Substitutions in a minibinder against a DUF732 protein

The target is a DUF732 domain-containing protein from Mycobacteriaceae, with this sequence: MTFLRRLTVVAVAAGLAVSAGTATAHAQDDDARFADQVAALQIPVGDVDLPALGHGICDMLTTGLAGSVNPVPVVRGVINRLSTSGMSRGEAAGLMRAAVAVYCPQHSRFMGR

Its binding site is built from helices and adjoining loops, where nonpolar side chains mix with an asparagine and several arginines.

The binder is a helical miniprotein of 65 residues, starting from this sequence: SAEDARRVYAIIDRLEEMLRELRPPPEARRIGEAAIRDLRANPDLEIAEASFGIFAPYLIEAARQ

Predicted complex (target, then binder):
Amino acid sequence: MTFLRRLTVVAVAAGLAVSAGTATAHAQDDDARFADQVAALQIPVGDVDLPALGHGICDMLTTGLAGSVNPVPVVRGVINRLSTSGMSRGEAAGLMRAAVAVYCPQHSRFMGR
Amino acid sequence: SAEDARRVYAIIDRLEEMLRELRPPPEARRIGEAAIRDLRANPDLEIAEASFGIFAPYLIEAARQ
């Protein structure tokens, strides 16, 4: 399970003095950021628990990538599952990108589109 | 769309170029070839872009081992 994270952990230390907030404050900021991104993308999430949805997306990615370093079937599976809830594939991909950016950035080094 | 298809194939070309240039170990190369095969079999821009963002750092790290 930890093997997938070594690529993101390599962004080690380039001498950055990042003062991250406490875990509690960081978690609350993350939830607000995710909600803001989802609202800005106008993704039709309905009446869902957004933090639970975002963490669930990250759990699917982390679990899938632990079993397969090939990301293509994992990403396709996540987008397909989100699409069955009534959103378009583009909306599902946007939601996944927002969740990754906020809750599991180790998965999105080059997803800045 | 035709533009989306061009972008997918550009991503595939970039992954192939990375495999040639980085010369990752056999395990990572086989995985990269499998990813490219999957993208060609069912091209989708959103999947290709997301997959590249996840896989490119993996290839870079694998090549440094």

Binder helix 2 lies against target Val69, Asn70 and Val72, and the following loop meets target Arg76 and Arg89. Helix 3 covers target Pro71, Val75 and Ala93 and reaches Phe110. All structures and outcomes here come from computational prediction, not measurement. Each round alters the running best, initially the starting design, and the residues being substituted are always the binder's.

Problem. Ala50, in helix 3, rests against target Val75. What does Ala50Val do?

Solution. The substitution is computed to be favorable and is carried forward. Val50 keeps target Val75 and adds Ala93, Met96 and Arg97. Its two extra methyl groups probably fill a largely nonpolar space that alanine leaves open.

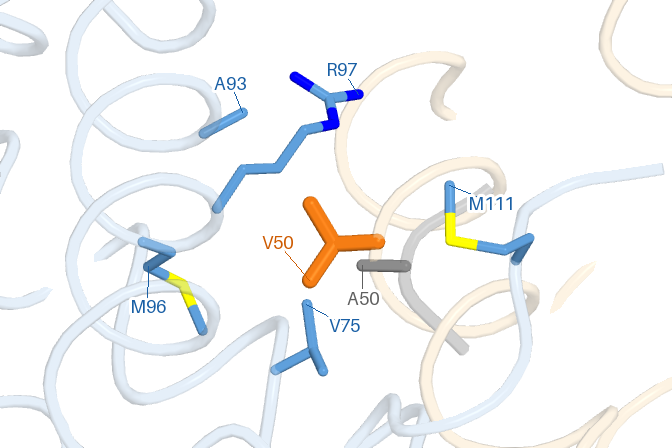
Ala50Val, with the old side chain gray, the new one orange, and target Val75, Ala93, Met96, Arg97 and Met111 blue. In every panel, a dashed line is a polar contact in that particular model; some don't hold up in repeat predictions, and the text doesn't count them.

Problem. Ala35, in helix 2, only grazes target Asn70 and Val72. How does Ala35Tyr fare?

Solution. It is computed to be strongly unfavorable, so alanine stays. Tyr35 presses against target Pro71 and Val72, and binder Ser51 also gains Pro71. The ring may be too bulky for a place where the chains approach closely.

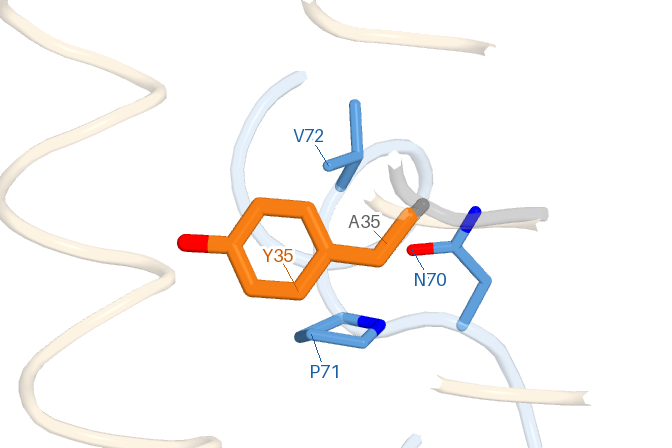
Ala35Tyr beside target Asn70, Pro71 and Val72.

Problem. Ala35Gly removes the methyl group from that same position near target Asn70 and Val72. What follows?

Solution. Glycine is computed to be unfavorable and is dropped. Its contacts remain faint, so the cost may lie in glycine's tendency to destabilize a helix.

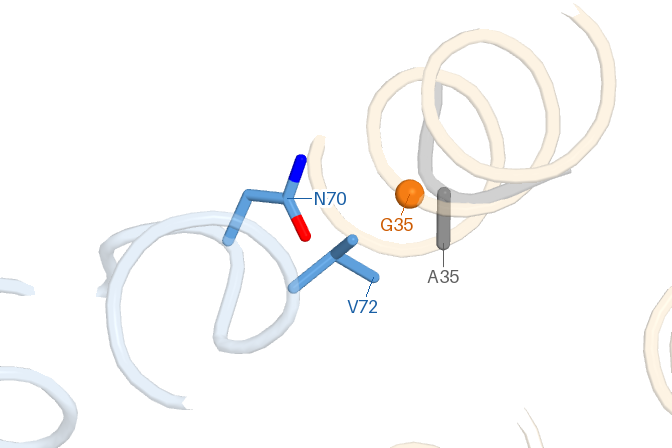
Ala35Gly beside target Asn70 and Val72.

Problem. Ser51, in helix 3, touches target Val72. What is the effect of Ser51Leu?

Solution. The effect is computed to be about neutral, and the running best keeps serine. Leu51 meets target Pro71 instead, binder Ile31 and Ala35 also gain Pro71, and binder Asp38 forms a salt bridge with target Arg76. Meanwhile, binder Leu39, Val50 and Pro57 lose target Val72, Arg97 and Phe110, respectively. The gains and losses appear to cancel.

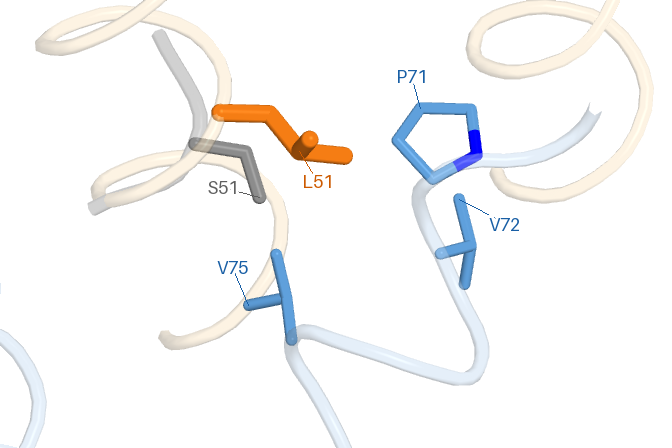
Ser51Leu with target Pro71, Val72 and Val75, the old binder superimposed on the new pose.

Problem. Arg64, near the end of helix 3, has no consistent contact with the target. What does Arg64Lys do?

Solution. The change is computed to be unfavorable, and arginine stays. Lysine keeps the positive charge and likewise makes no lasting contact, so the interface offers no explanation.

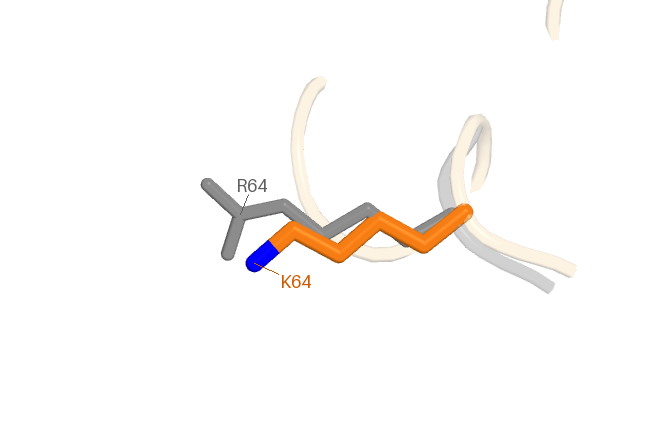
Arg64Lys, with the old binder superimposed on the new pose and no target residue near enough to draw.

Problem. In helix 3, Ile47 leans on target Arg76, and Pro57 on target Ser108 and Phe110. What comes of Ile47Asn/Pro57Asp?

Solution. The pair is computed to be strongly unfavorable and is discarded. The variant cannot be placed reliably on the target, so its contacts are unknown. Polar groups may be poor replacements for nonpolar packing, but neither substitution can be blamed alone.

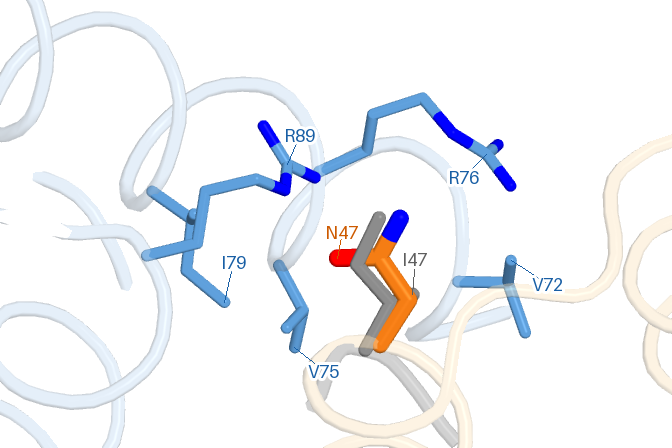
Ile47Asn with target Val72, Val75, Arg76, Ile79 and Arg89, the variant superimposed on the earlier design's pose.

Problem. Tyr58, in helix 3, has no regular target partner in the running best. What happens when Tyr58Phe removes its hydroxyl?

Solution. This round is computed to be strongly unfavorable, and tyrosine is retained. Phe58 has no regular partner either. The hydroxyl seems to matter, but the contacts do not show why.

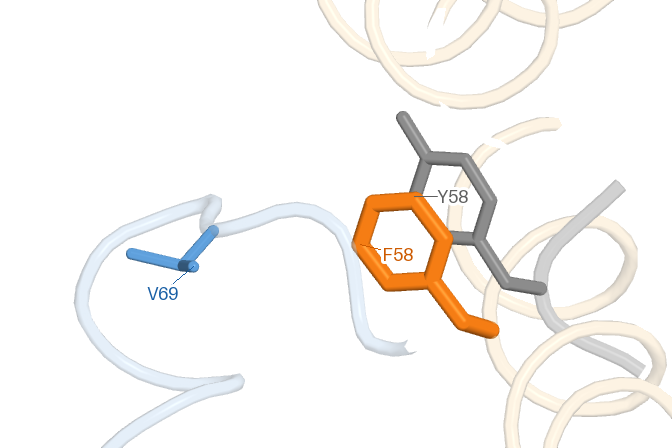
Tyr58Phe near target Val69.

Problem. Asn42, in the loop between helices 2 and 3, makes a backbone hydrogen bond with target Arg76. How does Asn42Glu compare?

Solution. Glutamate is computed to be favorable and joins the running best. It preserves that bond, lies against Arg76 and forms a salt bridge with it, while binder Glu61 gains target Phe110. Pairing opposite charges is the likely benefit.

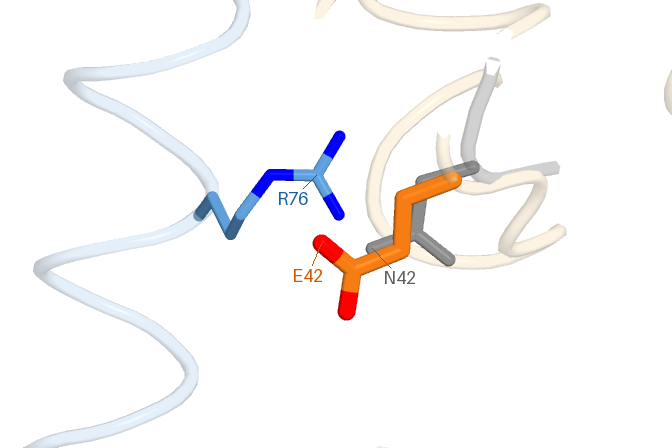
Asn42Glu beside target Arg76.

Problem. Phe55, in helix 3, sits against target Pro71. What does Phe55Leu bring?

Solution. The substitution is computed to be favorable and is kept. Leu55 still touches Pro71, so no new partner explains the result. A smaller aliphatic side chain may fit the proline ring more comfortably.

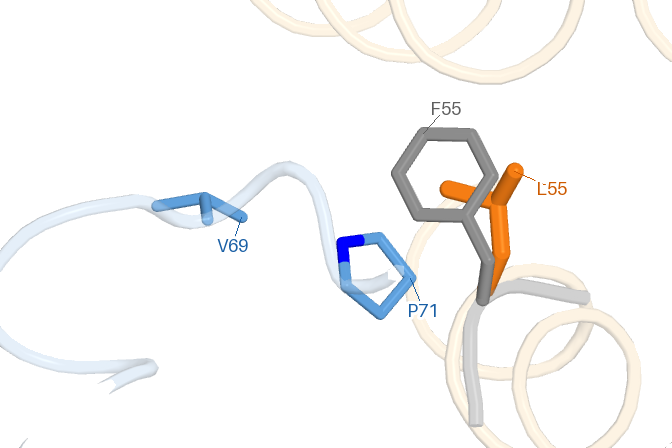
Phe55Leu with target Val69 and Pro71.

Problem. In helix 3, Glu46 contacts target Gly90 and Ala93, and Tyr58 now touches target Val69. How does Glu46Trp/Tyr58Leu fare?

Solution. Together they are computed to be strongly unfavorable, and neither is kept. Trp46 spreads over target Val75, Ile79, Ala93 and Met96, Leu58 meets target Ser68, and binder Val50 trades target Ala93 for Met111. Tryptophan may crowd the patch that Val50 occupies, though Tyr58Phe suggests that losing the tyrosine could be enough.

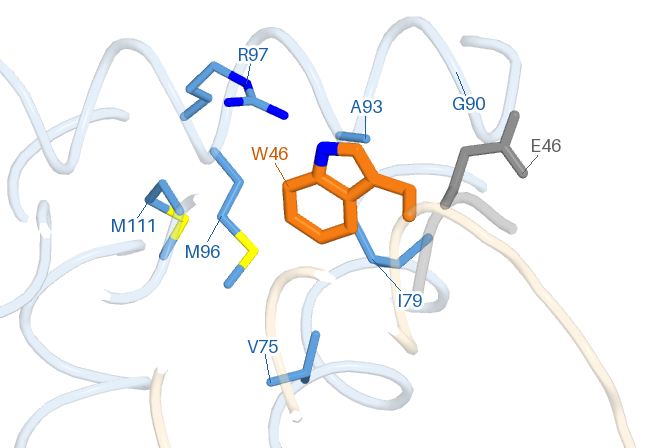
Glu46Trp with target Val75, Ile79, Gly90, Ala93, Met96, Arg97 and Met111.

Problem. Along helix 3, Ile54 touches target Pro71, and Pro57 touches target Ser108 and Phe110. What does Ile54Arg/Pro57Leu do?

Solution. It is computed to be unfavorable, leaving the running best unchanged. Arg54 reaches target Leu65, Pro71 and Phe110, and its backbone hydrogen-bonds to that of Phe110. Leu57 meets target Arg109 and Phe110, and binder Val50 again loses target Ala93. A charge among nonpolar residues, or the loss of proline's rigid shape, could outweigh the new contacts.

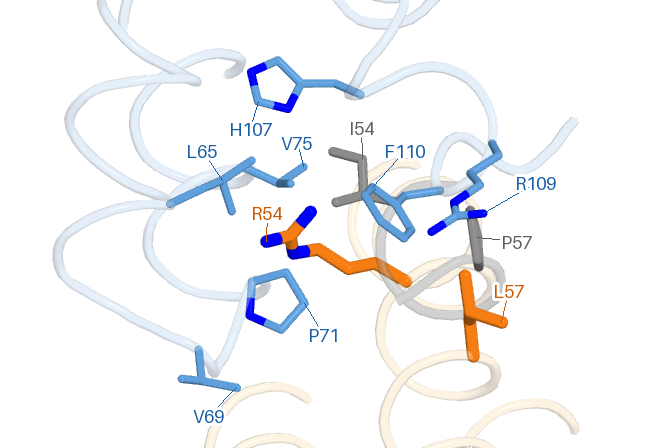
Ile54Arg/Pro57Leu with target Leu65, Val69, Pro71, Val75, His107, Arg109 and Phe110.

Problem. Leu55 rests on target Pro71. What is the effect of Leu55Trp?

Solution. Tryptophan is computed to be strongly unfavorable, so leucine remains. Trp55 still contacts only Pro71. With leucine ahead of both phenylalanine and tryptophan, this spot probably has little room for aromatic rings.

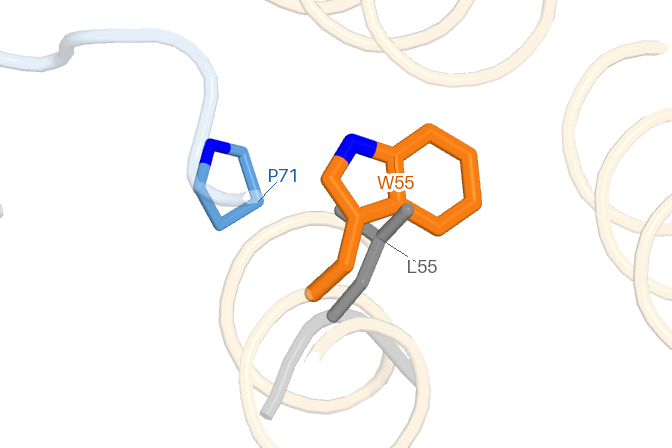
Leu55Trp beside target Pro71.

Problem. Asp38, in helix 2, hydrogen-bonds to target Asn70 and touches Val72, while Ile47 leans on target Arg76. What follows from Asp38Ser/Ile47Val?

Solution. The pair is computed to be favorable, and both are carried forward. Ser38 keeps the aspartate's contacts and adds a backbone hydrogen bond with target Arg76, which Val47 still touches. Binder Ala34 gains packing and a backbone hydrogen bond with target Asn70, although binder Ser51 and Tyr58 lose target Val72 and Val69, respectively. Smaller side chains may let helix 2 settle closer, but their contributions cannot be separated.

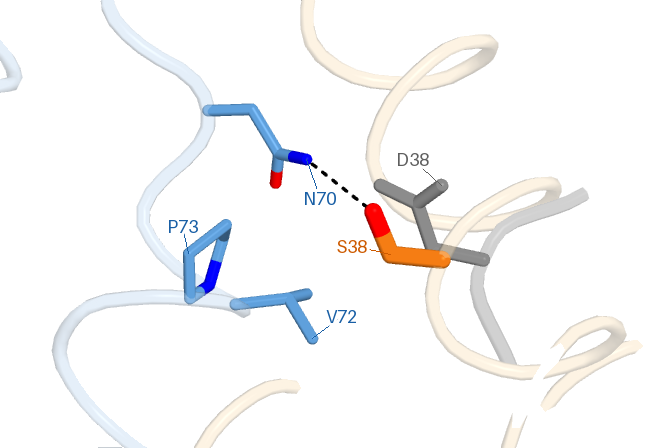
Asp38Ser with target Asn70, Val72 and Pro73.

Problem. Ser38 engages target Asn70, Val72 and Arg76, and binder Val50 contacts target Val75, Ala93, Met96 and Arg97. How does Ser38Asp/Val50Pro compare?

Solution. This combination is computed to be strongly unfavorable and is set aside. Pro50 retains only target Val75 and Met96, and the backbone hydrogen bonds from binder positions 34 and 38 disappear. Proline may distort helix 3, and restoring aspartate may add to the cost.

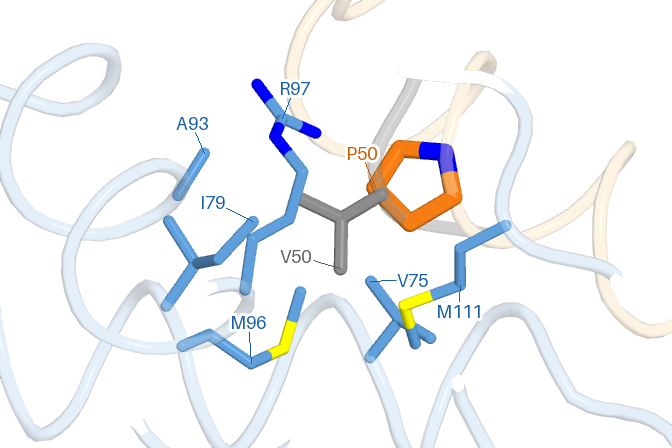
Val50Pro with target Val75, Ile79, Ala93, Met96, Arg97 and Met111.

Problem. Ala34, in helix 2, touches target Asn70 and shares a backbone hydrogen bond with it. What does Ala34Ser change?

Solution. The result is computed to be roughly neutral, and alanine stays. Ser34 also touches and hydrogen-bonds to Asn70, which gains contact with binder Ile31 and Ala35. Either small residue seems to serve.

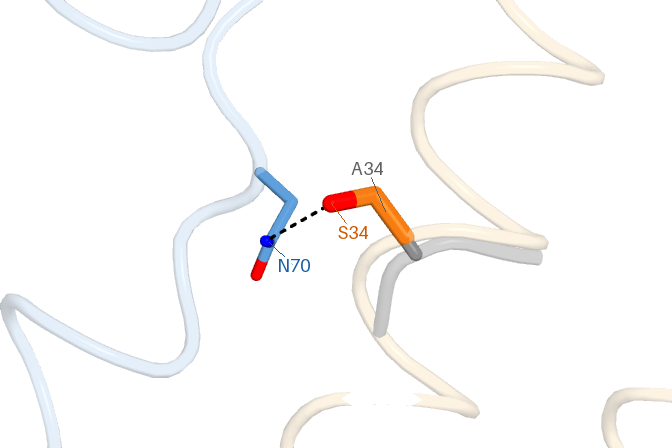
Ala34Ser beside target Asn70.

Problem. In helix 3, Ala56 contacts target Phe110, while Glu61 now has no consistent target partner. What comes of Ala56Ile/Glu61Trp?

Solution. The pair is computed to be unfavorable and is not adopted. Trp61 reaches target Phe110, but Ile56 loses it. In helix 2, Ile31 and Ala34 no longer pack against target Ser68 and Asn70, respectively, and Ser38 loses its bond with target Arg76. The added bulk may shift the binder, though either substitution could be responsible.

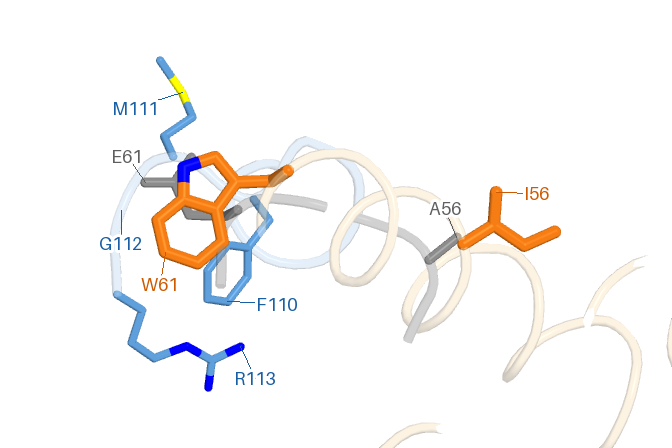
Ala56Ile/Glu61Trp with target Phe110, Met111, Gly112 and Arg113.

The best design overall carries Asp38Ser/Asn42Glu/Ile47Val/Ala50Val/Phe55Leu. It is computed to be strongly favorable relative to the start, and its interface is predicted with confidence. Its sequence is: SAEDARRVYAIIDRLEEMLRELRPPPEARRIGEAAIRSLRAEPDLEVAEVSFGILAPYLIEAARQ

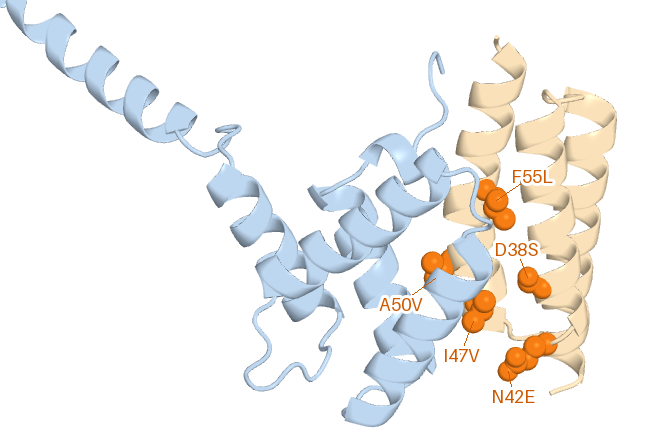
The whole final complex, with the target pale blue, the binder pale orange and the side chains that differ from the start as orange spheres.

The predictions favor modest-sized aliphatic side chains along binder helix 3, above all valine at position 50 against target Val75, Ala93, Met96 and Arg97, and leucine at 55 against target Pro71. At target Arg76 they favor a negative charge, supplied by binder Glu42, along with the pair Ser38 and Val47. Near target Asn70 they prefer small residues: alanine or serine at binder position 34 and alanine at 35. The favored design also keeps Asp44 paired with target Arg89, Ile54 against target Leu61, and Ala56, Pro57 and Ile60 around target Phe110.

The predictions disfavor aromatic bulk at binder positions 35 and 55, glycine at 35 and, for reasons the contacts leave open, the replacements tried for Tyr58 and Arg64. Trp46, Asn47, Pro50, Arg54, Ile56, Asp57, Leu57 and Trp61 in the binder also warrant caution, although each appears only as half of an unfavorable pair. Across the series, a fit in size and charge seems to count for more than extra contacts.